A nanobody against D-aminoacyl-tRNA deacylase

The site on this plant (Euphyllophyta) D-aminoacyl-tRNA deacylase poses a mixed chemical problem. Its strands and loops present backbone hydrogen-bonding groups, hydrophobic side chains and acidic ones close together, and a binder has to make up for the water it displaces. All structures and effects here come from comparing computed models, and none is measured.

Target: MRAVVQRVLSASVEVEGRIVSEIGAGILVLVGIHDSDVEADADYICRKVLNMRLFPNEQSGKAWDHSVMQRKFGVLLVSQFTLYGILKGNKPDFHAAMSPDQAKTFYALLVEKFRESYAADLVKGNAKTWF

Starting nanobody: QVQLQESGGGLVQAGGSLRLSCAASGRTSSIQTMGWFRQAPGKEREFVATILLSLGITYYTDSVKGRFTISRDNAKNTVYLQMNSLKPDDTAVYYCAARRGAVIGPMKIGRVDYWGQGTQVTVSS

Modelled complex:
């Protein structure tokens, strides 16, 4: 399992001309799910992402001091299978990525772990936020 | 304020290629997403392509997939639209768009923060 984490002033997922998920200030988390991933991998990524020190401490002014949880900011999860992309000749190959049907179920598990570990109303990610 | 300046439009034969550029200037550090829209005469402005500047992740409208490529040069605050295999139906004014927030998927026209002035692309048969 791979995650790319970006601080945002806002983020949205838009599908078929509609906003299906959005947050204000917080983190955008792009997740690639590997064919061999298990629940322990989801637990690890959830813990690491939620505790990553990405935000300034407003009292001390120290950059990179606070986690998303400490700042009570939003988390927008998006499943992105291209995080496991490789090249075979001149063509991309994604054979290491979990199959779409299995990945959808595993992504739902991951979203629930984030919600249980943090705050359900601050974690956005549903079946339509995977690509 | 952010200003967007498009260039590279013109007249091209069907099957030809053009490369559009959009240079951003001003307070560009707040821009996280850029993209292209187009408007044919008598039609609504429609989404073409978007790029998330930090990660280079792209999205395209279906009618341009495999023909158009959006790219960025963050050092120049510039995005490009490489348009290949052009068709008469691609004839439009092309508008650069920028947004301060990150967008996964097509950018919604009503959520665009900054627009360029547009550049005309005409594809003759």
């Amino acid at each position: 399992m791979r995650a790319v984490v970006q601080r945002v002033l806002s983020a949205s997922v838009e599908v078929e001309g509609r906003i299906v998920s959005e947050i204000g200030a917080g983190i955008l988390v792009l997740v690639g799910i590997h064919d061999s991933d298990v629940e322990a991998d989801a637990d690890y990524i959830c813990r690491k992402v939620l505790n990553m020190r990405l935000f300034p401490n407003e009292q001390s002014g120290k950059a990179w001091d606070h986690s998303v949880m400490q700042r009570k900011f939003g988390v927008l999860l998006v499943s992105q299978f291209t995080l496991y992309g490789i090249l075979k000749g001149n063509k991309p190959d994604f054979h290491a990525a979990m199959s779409p049907d299995q990945a959808k179920t595993f992504y739902a598990l991951l979203v629930e772990k984030f919600r249980e570990s943090y705050a359900a109303d601050l974690v956005k990610g549903n079946a339509k936020t995977w690509f | 304020q952010v200003q967007l300046q498009e260039s590279g439009g013109g007249l091209v034969q069907a099957g030809g290629s053009l490369r559009l550029s959009c240079a951003a200037s001003g307070r560009t550090s707040s821009i996280q997403t850029m993209g292209w829209f187009r408007q044919a005469p008598g039609k609504e402005r429609e989404f073409v392509a978007t790029i998330l500047l930090s990660l280079g992740i792209t999205y395209y409208t279906d009618s341009v997939k495999g023909r158009f490529t959006i790219s960025r040069d963050n050092a120049k605050n510039t995005v490009y639209l490489q348009m290949n295999s052009l068709k008469p139906d691609d004839t439009a004014v092309y508008y650069c768009a920028a947004r301060r927030g990150a967008v996964i998927g097509p950018m919604k026209i009503g959520r665009v923060d900054y627009w360029g002035q547009g550049t005309q692309v005409t594809v003759s048969s």

Residues are numbered sequentially along each chain, not by an antibody scheme. Each round makes one substitution in the working design, the best nanobody so far.

Round 1. p.Val103His replaces a CDR3 valine that packs against target Glu14. The thing to know is that it leaves the predicted interaction about the same, so it is not kept. His103 hydrogen-bonds to and packs against target Ser12. At target Glu14, binder Arg99 loses its salt bridge while binder Lys108 trades a backbone hydrogen bond for one. These changes may cancel.

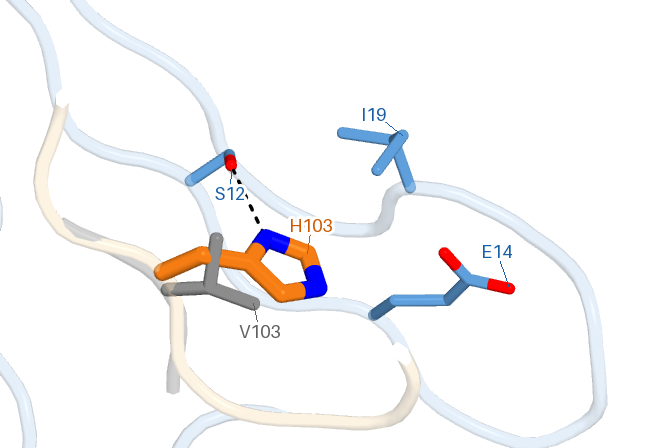
p.Val103His beside target Ser12, Glu14 and Ile19, with the old side chain gray, the new one orange and target residues blue. In every panel, a dashed line is a polar contact in that particular model; the text counts only contacts that most of the models share.

Round 2. p.Arg99Tyr changes the CDR3 arginine that forms a salt bridge with target Glu14. The model says it weakens the interface, and Arg99 stays. The variant has no reliable placement, plausibly because neutral tyrosine cannot replace the charge pairing.

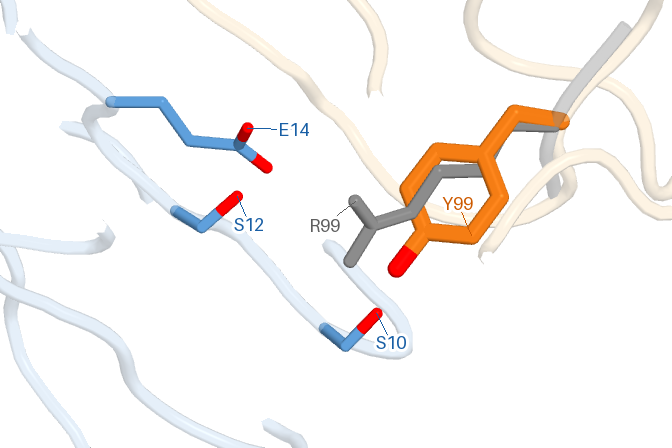
p.Arg99Tyr near target Ser10, Ser12 and Glu14.

Round 3. p.Ile104Lys alters a CDR3 residue that makes backbone-to-backbone hydrogen bonds with target Ser12 and Glu14 and packs against Val13, Leu28, Val78 and Phe131. It is expected to weaken binding and is dropped. No dependable complex emerges, probably because burying a charge among hydrophobic groups is costly.

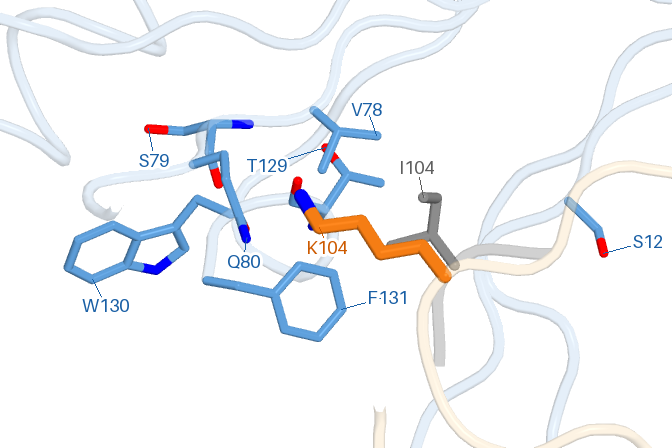
p.Ile104Lys laid onto the earlier design's pose, with target residues including Ser12, Val78 and Phe131.

Round 4. p.Ile104Phe puts an aromatic ring where isoleucine meets that same hydrophobic patch. It likely disfavors complex formation, so Ile104 remains. The binder's position becomes uncertain, suggesting that shape matters as well as hydrophobicity.

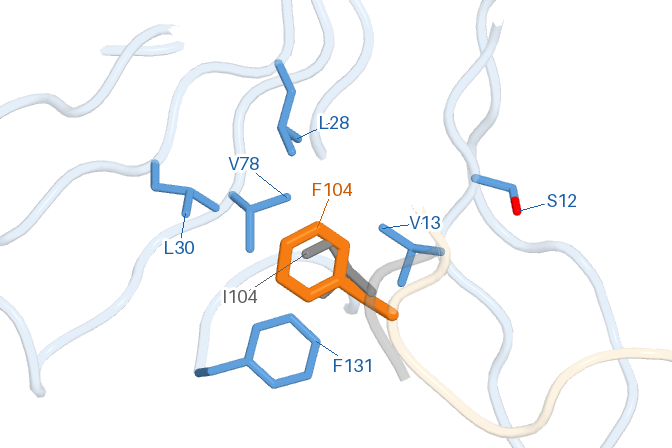
p.Ile104Phe among target Val13, Leu28, Val78 and Phe131.

Round 5. p.Leu52Thr shortens a CDR2 leucine that only grazes target Gln6 and Leu28. The thing to know is that it weakens the predicted interaction, and Leu52 is retained. The model cannot place the variant with confidence, which such marginal contacts do not explain.

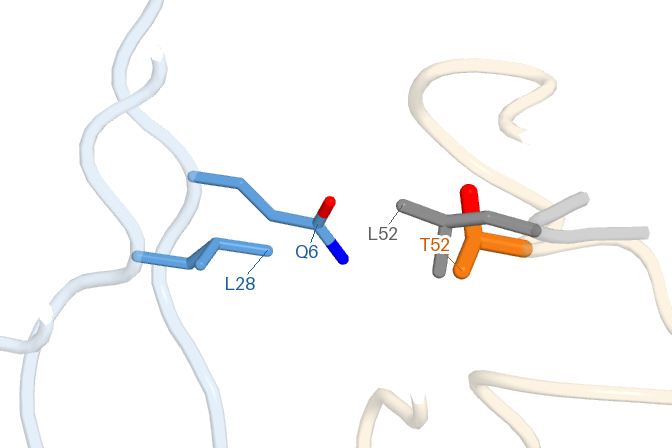
p.Leu52Thr near target Gln6 and Leu28.

Round 6. p.Val103Glu puts an acid in place of the valine resting on target Glu14. The model says the interface weakens, so the substitution is discarded. No trustworthy pose results, and repulsion between the neighboring carboxylates is a reasonable inference.

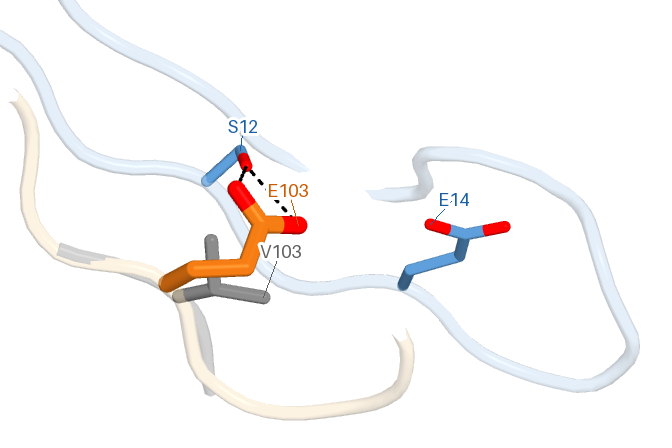
p.Val103Glu beside target Ser12 and Glu14.

Round 7. p.Arg111Ala truncates a CDR3 arginine that packs on target Ile19 and forms a salt bridge with Glu22. It is expected to weaken binding and is not adopted. The docking becomes unreliable, presumably because a methyl group supplies neither the reach nor the charge.

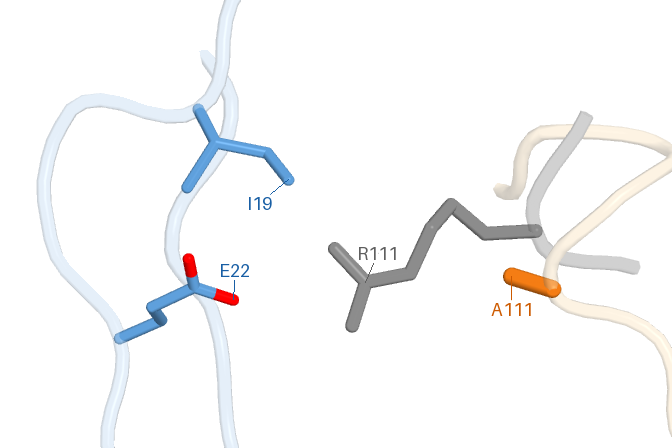
p.Arg111Ala opposite target Ile19 and Glu22.

Round 8. p.Val103Ala trims the side chain that lies against target Glu14. It likely disfavors complex formation, and Val103 stays. The modelled arrangement is uncertain. Since valine and histidine are both tolerated, this position may need some bulk without negative charge.

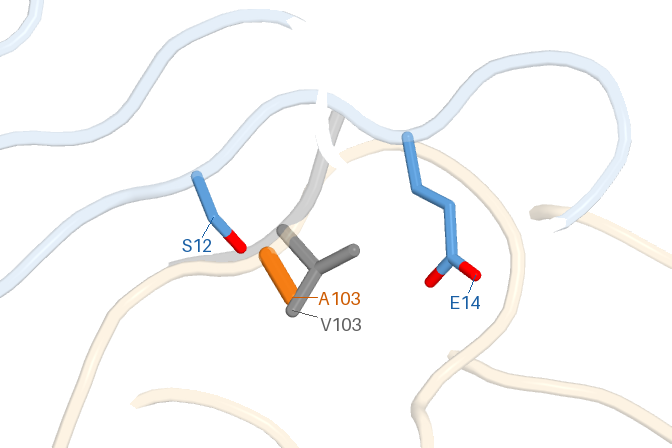
p.Val103Ala beside target Ser12 and Glu14.

Round 9. p.Arg111Ile offers a branched hydrocarbon in place of the arginine contacting target Ile19 and Glu22. The thing to know is that the predicted interaction weakens, so Arg111 is kept. No convincing pose appears. Hydrophobic bulk apparently cannot stand in for a long, positive side chain.

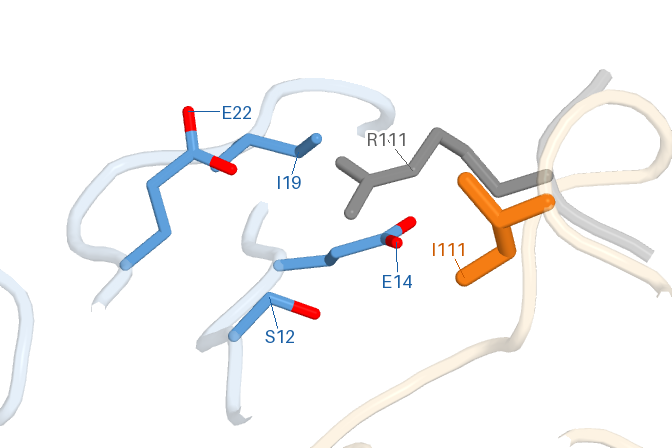
p.Arg111Ile with target Ser12, Glu14, Ile19 and Glu22.

Round 10. p.Ser54Glu lengthens a CDR2 residue that hydrogen-bonds to target Gln6. The model says it strengthens the interface, and Glu54 enters the working design. Glu54 packs against Gln6, as binder Leu55 now does too. In CDR1, binder Gln32 gains packing on target Val8 and a hydrogen bond to the backbone of Leu9. The benefit may come from closer seating of both loops, since no new salt bridge appears.

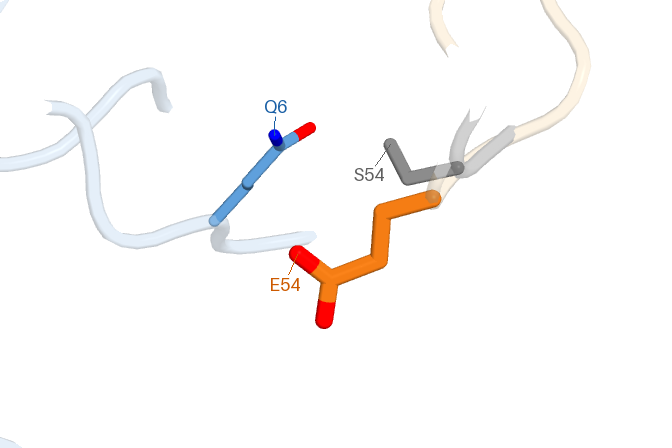
p.Ser54Glu beside target Gln6.

Round 11. p.Arg100Leu replaces a CDR3 arginine that only brushes target Leu9. It is expected to leave binding about as is and is not carried forward. Leu100 makes no lasting target contact. Binder Arg99 gains a hydrogen bond to target Ser12 while binder Gln32 loses its bond to Leu9, possibly an even exchange.

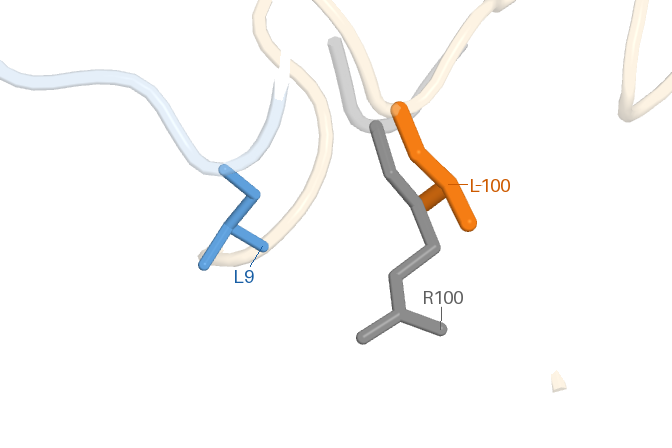
p.Arg100Leu near target Leu9.

Round 12. p.Arg111Glu reverses the charge of the residue that lies on target Ile19 and pairs with Glu22. It likely disfavors complex formation strongly and is rejected. The variant cannot be positioned reliably. Like alanine and isoleucine, glutamate forfeits the salt bridge, and it probably adds repulsion from Glu22.

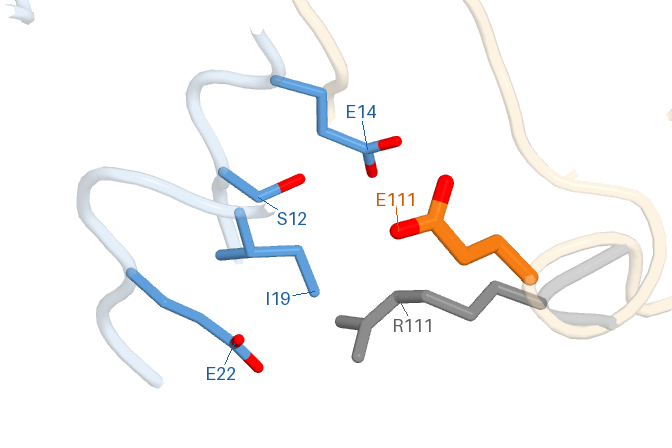
p.Arg111Glu laid onto the earlier design's pose, with target Ser12, Glu14, Ile19 and Glu22.

Round 13. p.Val103His again replaces the valine packed on target Glu14, now with binder Glu54 present. The thing to know is that it strengthens the predicted interaction, so His103 joins the working design. It hydrogen-bonds to target Ser12, and binder Pro106 gains packing on Glu14. No contacts elsewhere are lost this time, which may explain the difference from round 1. A substitution's value can depend on the rest of the binder.

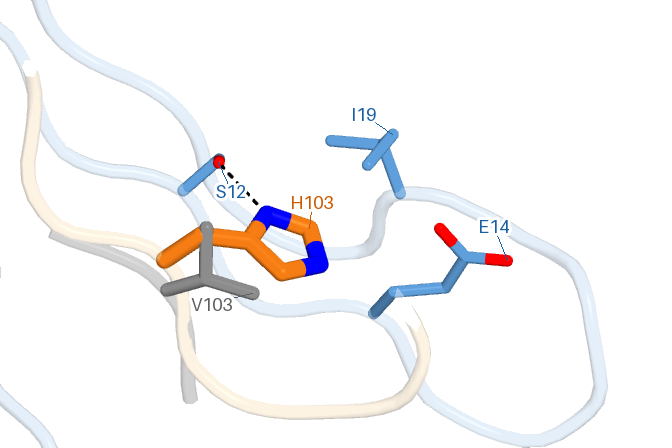
p.Val103His with target Ser12, Glu14 and Ile19.

Round 14. p.Leu52Gly removes the CDR2 side chain that lightly touches target Gln6 and Leu28. The model says it greatly weakens the interface, and Leu52 stays. Gly52 has no steady contact with the target. Taken with the threonine result, this suggests that leucine supports the binder's own loop shape, though the contacts cannot establish that.

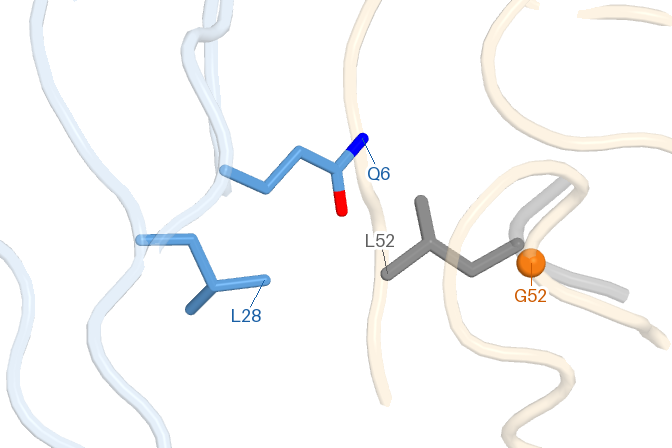
p.Leu52Gly near target Gln6 and Leu28.

Round 15. p.Ile104Thr changes the isoleucine that now packs on target Val13, Leu28 and Leu83, with its backbone still bonded to Ser12 and Glu14. It is expected to weaken binding sharply and is set aside. No credible pose is found. Smaller, polar threonine probably underfills the patch, which seems to suit isoleucine better than any replacement tried.

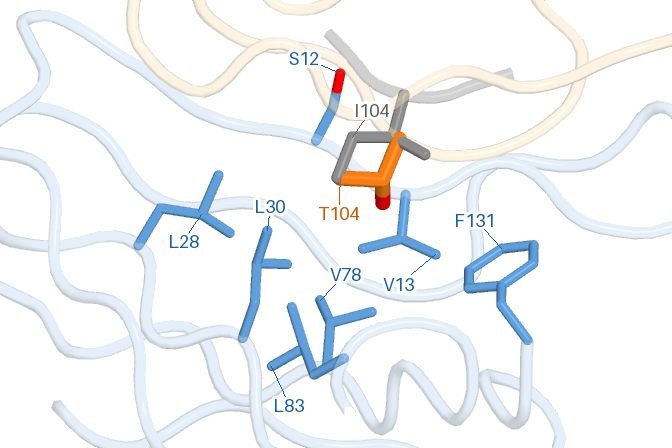
p.Ile104Thr with target residues including Val13, Leu28 and Leu83.

Round 16. p.Gly101Gln adds a side chain where CDR3 barely reaches target Ser10. It likely disfavors complex formation, so Gly101 remains. Gln101 hydrogen-bonds to Ser10, binder His103 bonds to target Glu14, and binder Leu55 packs on target Leu28. However, the binder loses Gln32's bond to the Leu9 backbone, Ile104's packing on Leu28 and Arg111's salt bridge with Glu22. The added bulk may shift the loop away from more valuable contacts.

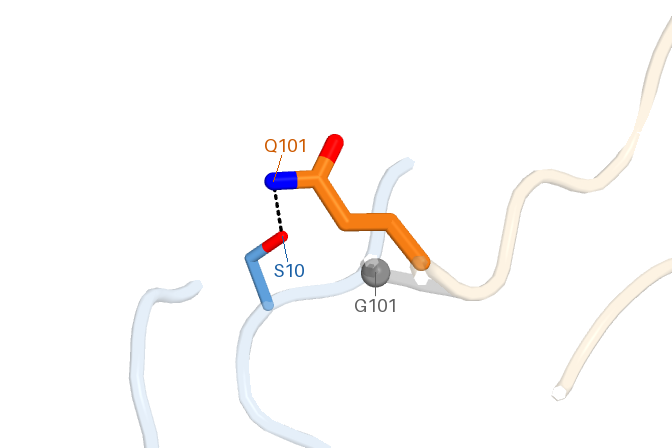
p.Gly101Gln beside target Ser10.

Round 17. p.Pro106Lys replaces the CDR3 proline that packs against target Glu14. The thing to know is that it strengthens the predicted interaction, and Lys106 is carried forward. It keeps the packing and adds a hydrogen bond from its backbone to Glu14. Unlike proline, lysine has a backbone NH to donate, which may account for the gain. Its charge could also suit the acidic neighbor, although no salt bridge is seen.

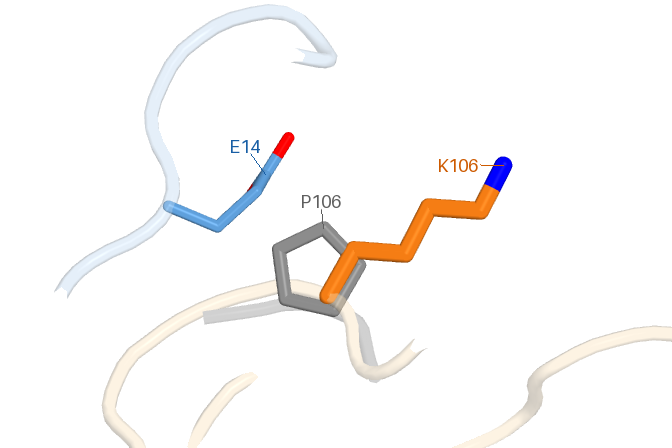
p.Pro106Lys beside target Glu14.

Round 18. p.Thr58Val swaps a hydroxyl for a methyl at a CDR2 position with no persistent target contact. The model says the interface is essentially unchanged, and Thr58 stays. Val58 makes no steady contact either, which probably explains the indifference.

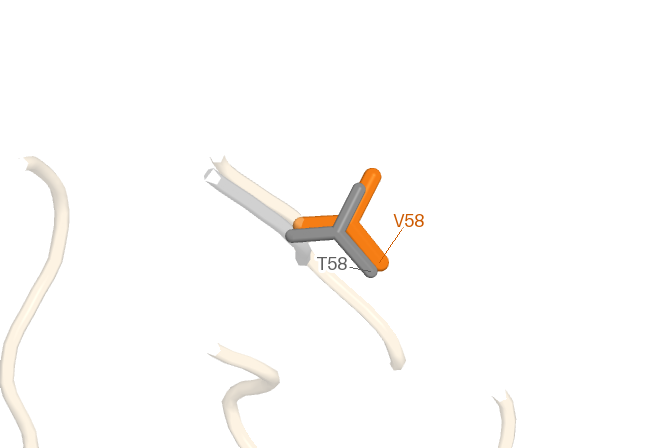
p.Thr58Val, with no target residue close enough to be drawn.

The best design overall carries p.Ser54Glu + p.Val103His + p.Pro106Lys. It is predicted to bind far better than the starting nanobody, with a confidently modelled interface.

Final nanobody: QVQLQESGGGLVQAGGSLRLSCAASGRTSSIQTMGWFRQAPGKEREFVATILLELGITYYTDSVKGRFTISRDNAKNTVYLQMNSLKPDDTAVYYCAARRGAHIGKMKIGRVDYWGQGTQVTVSS

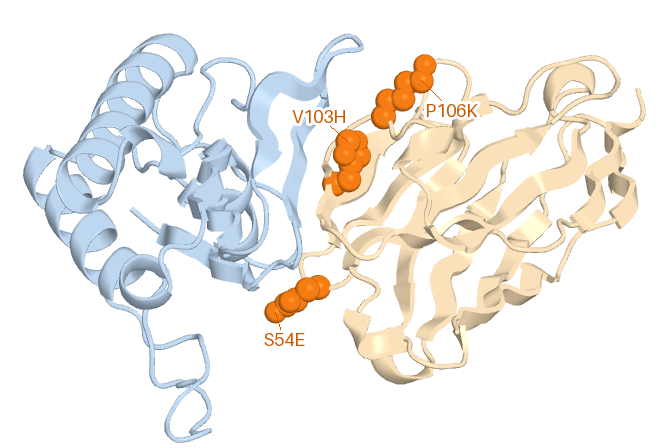
The whole final complex, with the target pale blue, the binder pale orange and side chains that differ from the start as orange spheres.

The predictions favor a CDR3 that pairs backbone to backbone with the target strand, binder Ala102 bonding to Ser10 and Ser12, and binder Ile104 to Ser12 and Glu14. Position 104 does best with isoleucine, which in the final model packs on target Leu28 and Phe131. Position 111 calls for arginine, lying on target Ile19 and pairing with Glu22. Along the strand, binder Arg99 ends up hydrogen-bonded to Ser10, His103 to Ser12 and the backbone of Lys106 to Glu14.

In CDR2, the predictions favor glutamate at 54 against target Gln6, with histidine at 103 helping only once it is present. Hydrophobic binder Leu55 and Ile57 cover target Leu30, and Leu55 also meets Val4 and Gln6. Binder Gln32 bonds to the backbone of target Arg7 and Leu9.

The predictions argue against acids at binder positions 103 and 111, losing arginine at 99 or 111, and charged, polar or aromatic replacements at 104. They also disfavor shrinking Leu52, cutting 103 to alanine, or enlarging Gly101 to glutamine. Positions 58 and 100 appear indifferent to the one substitution tried at each.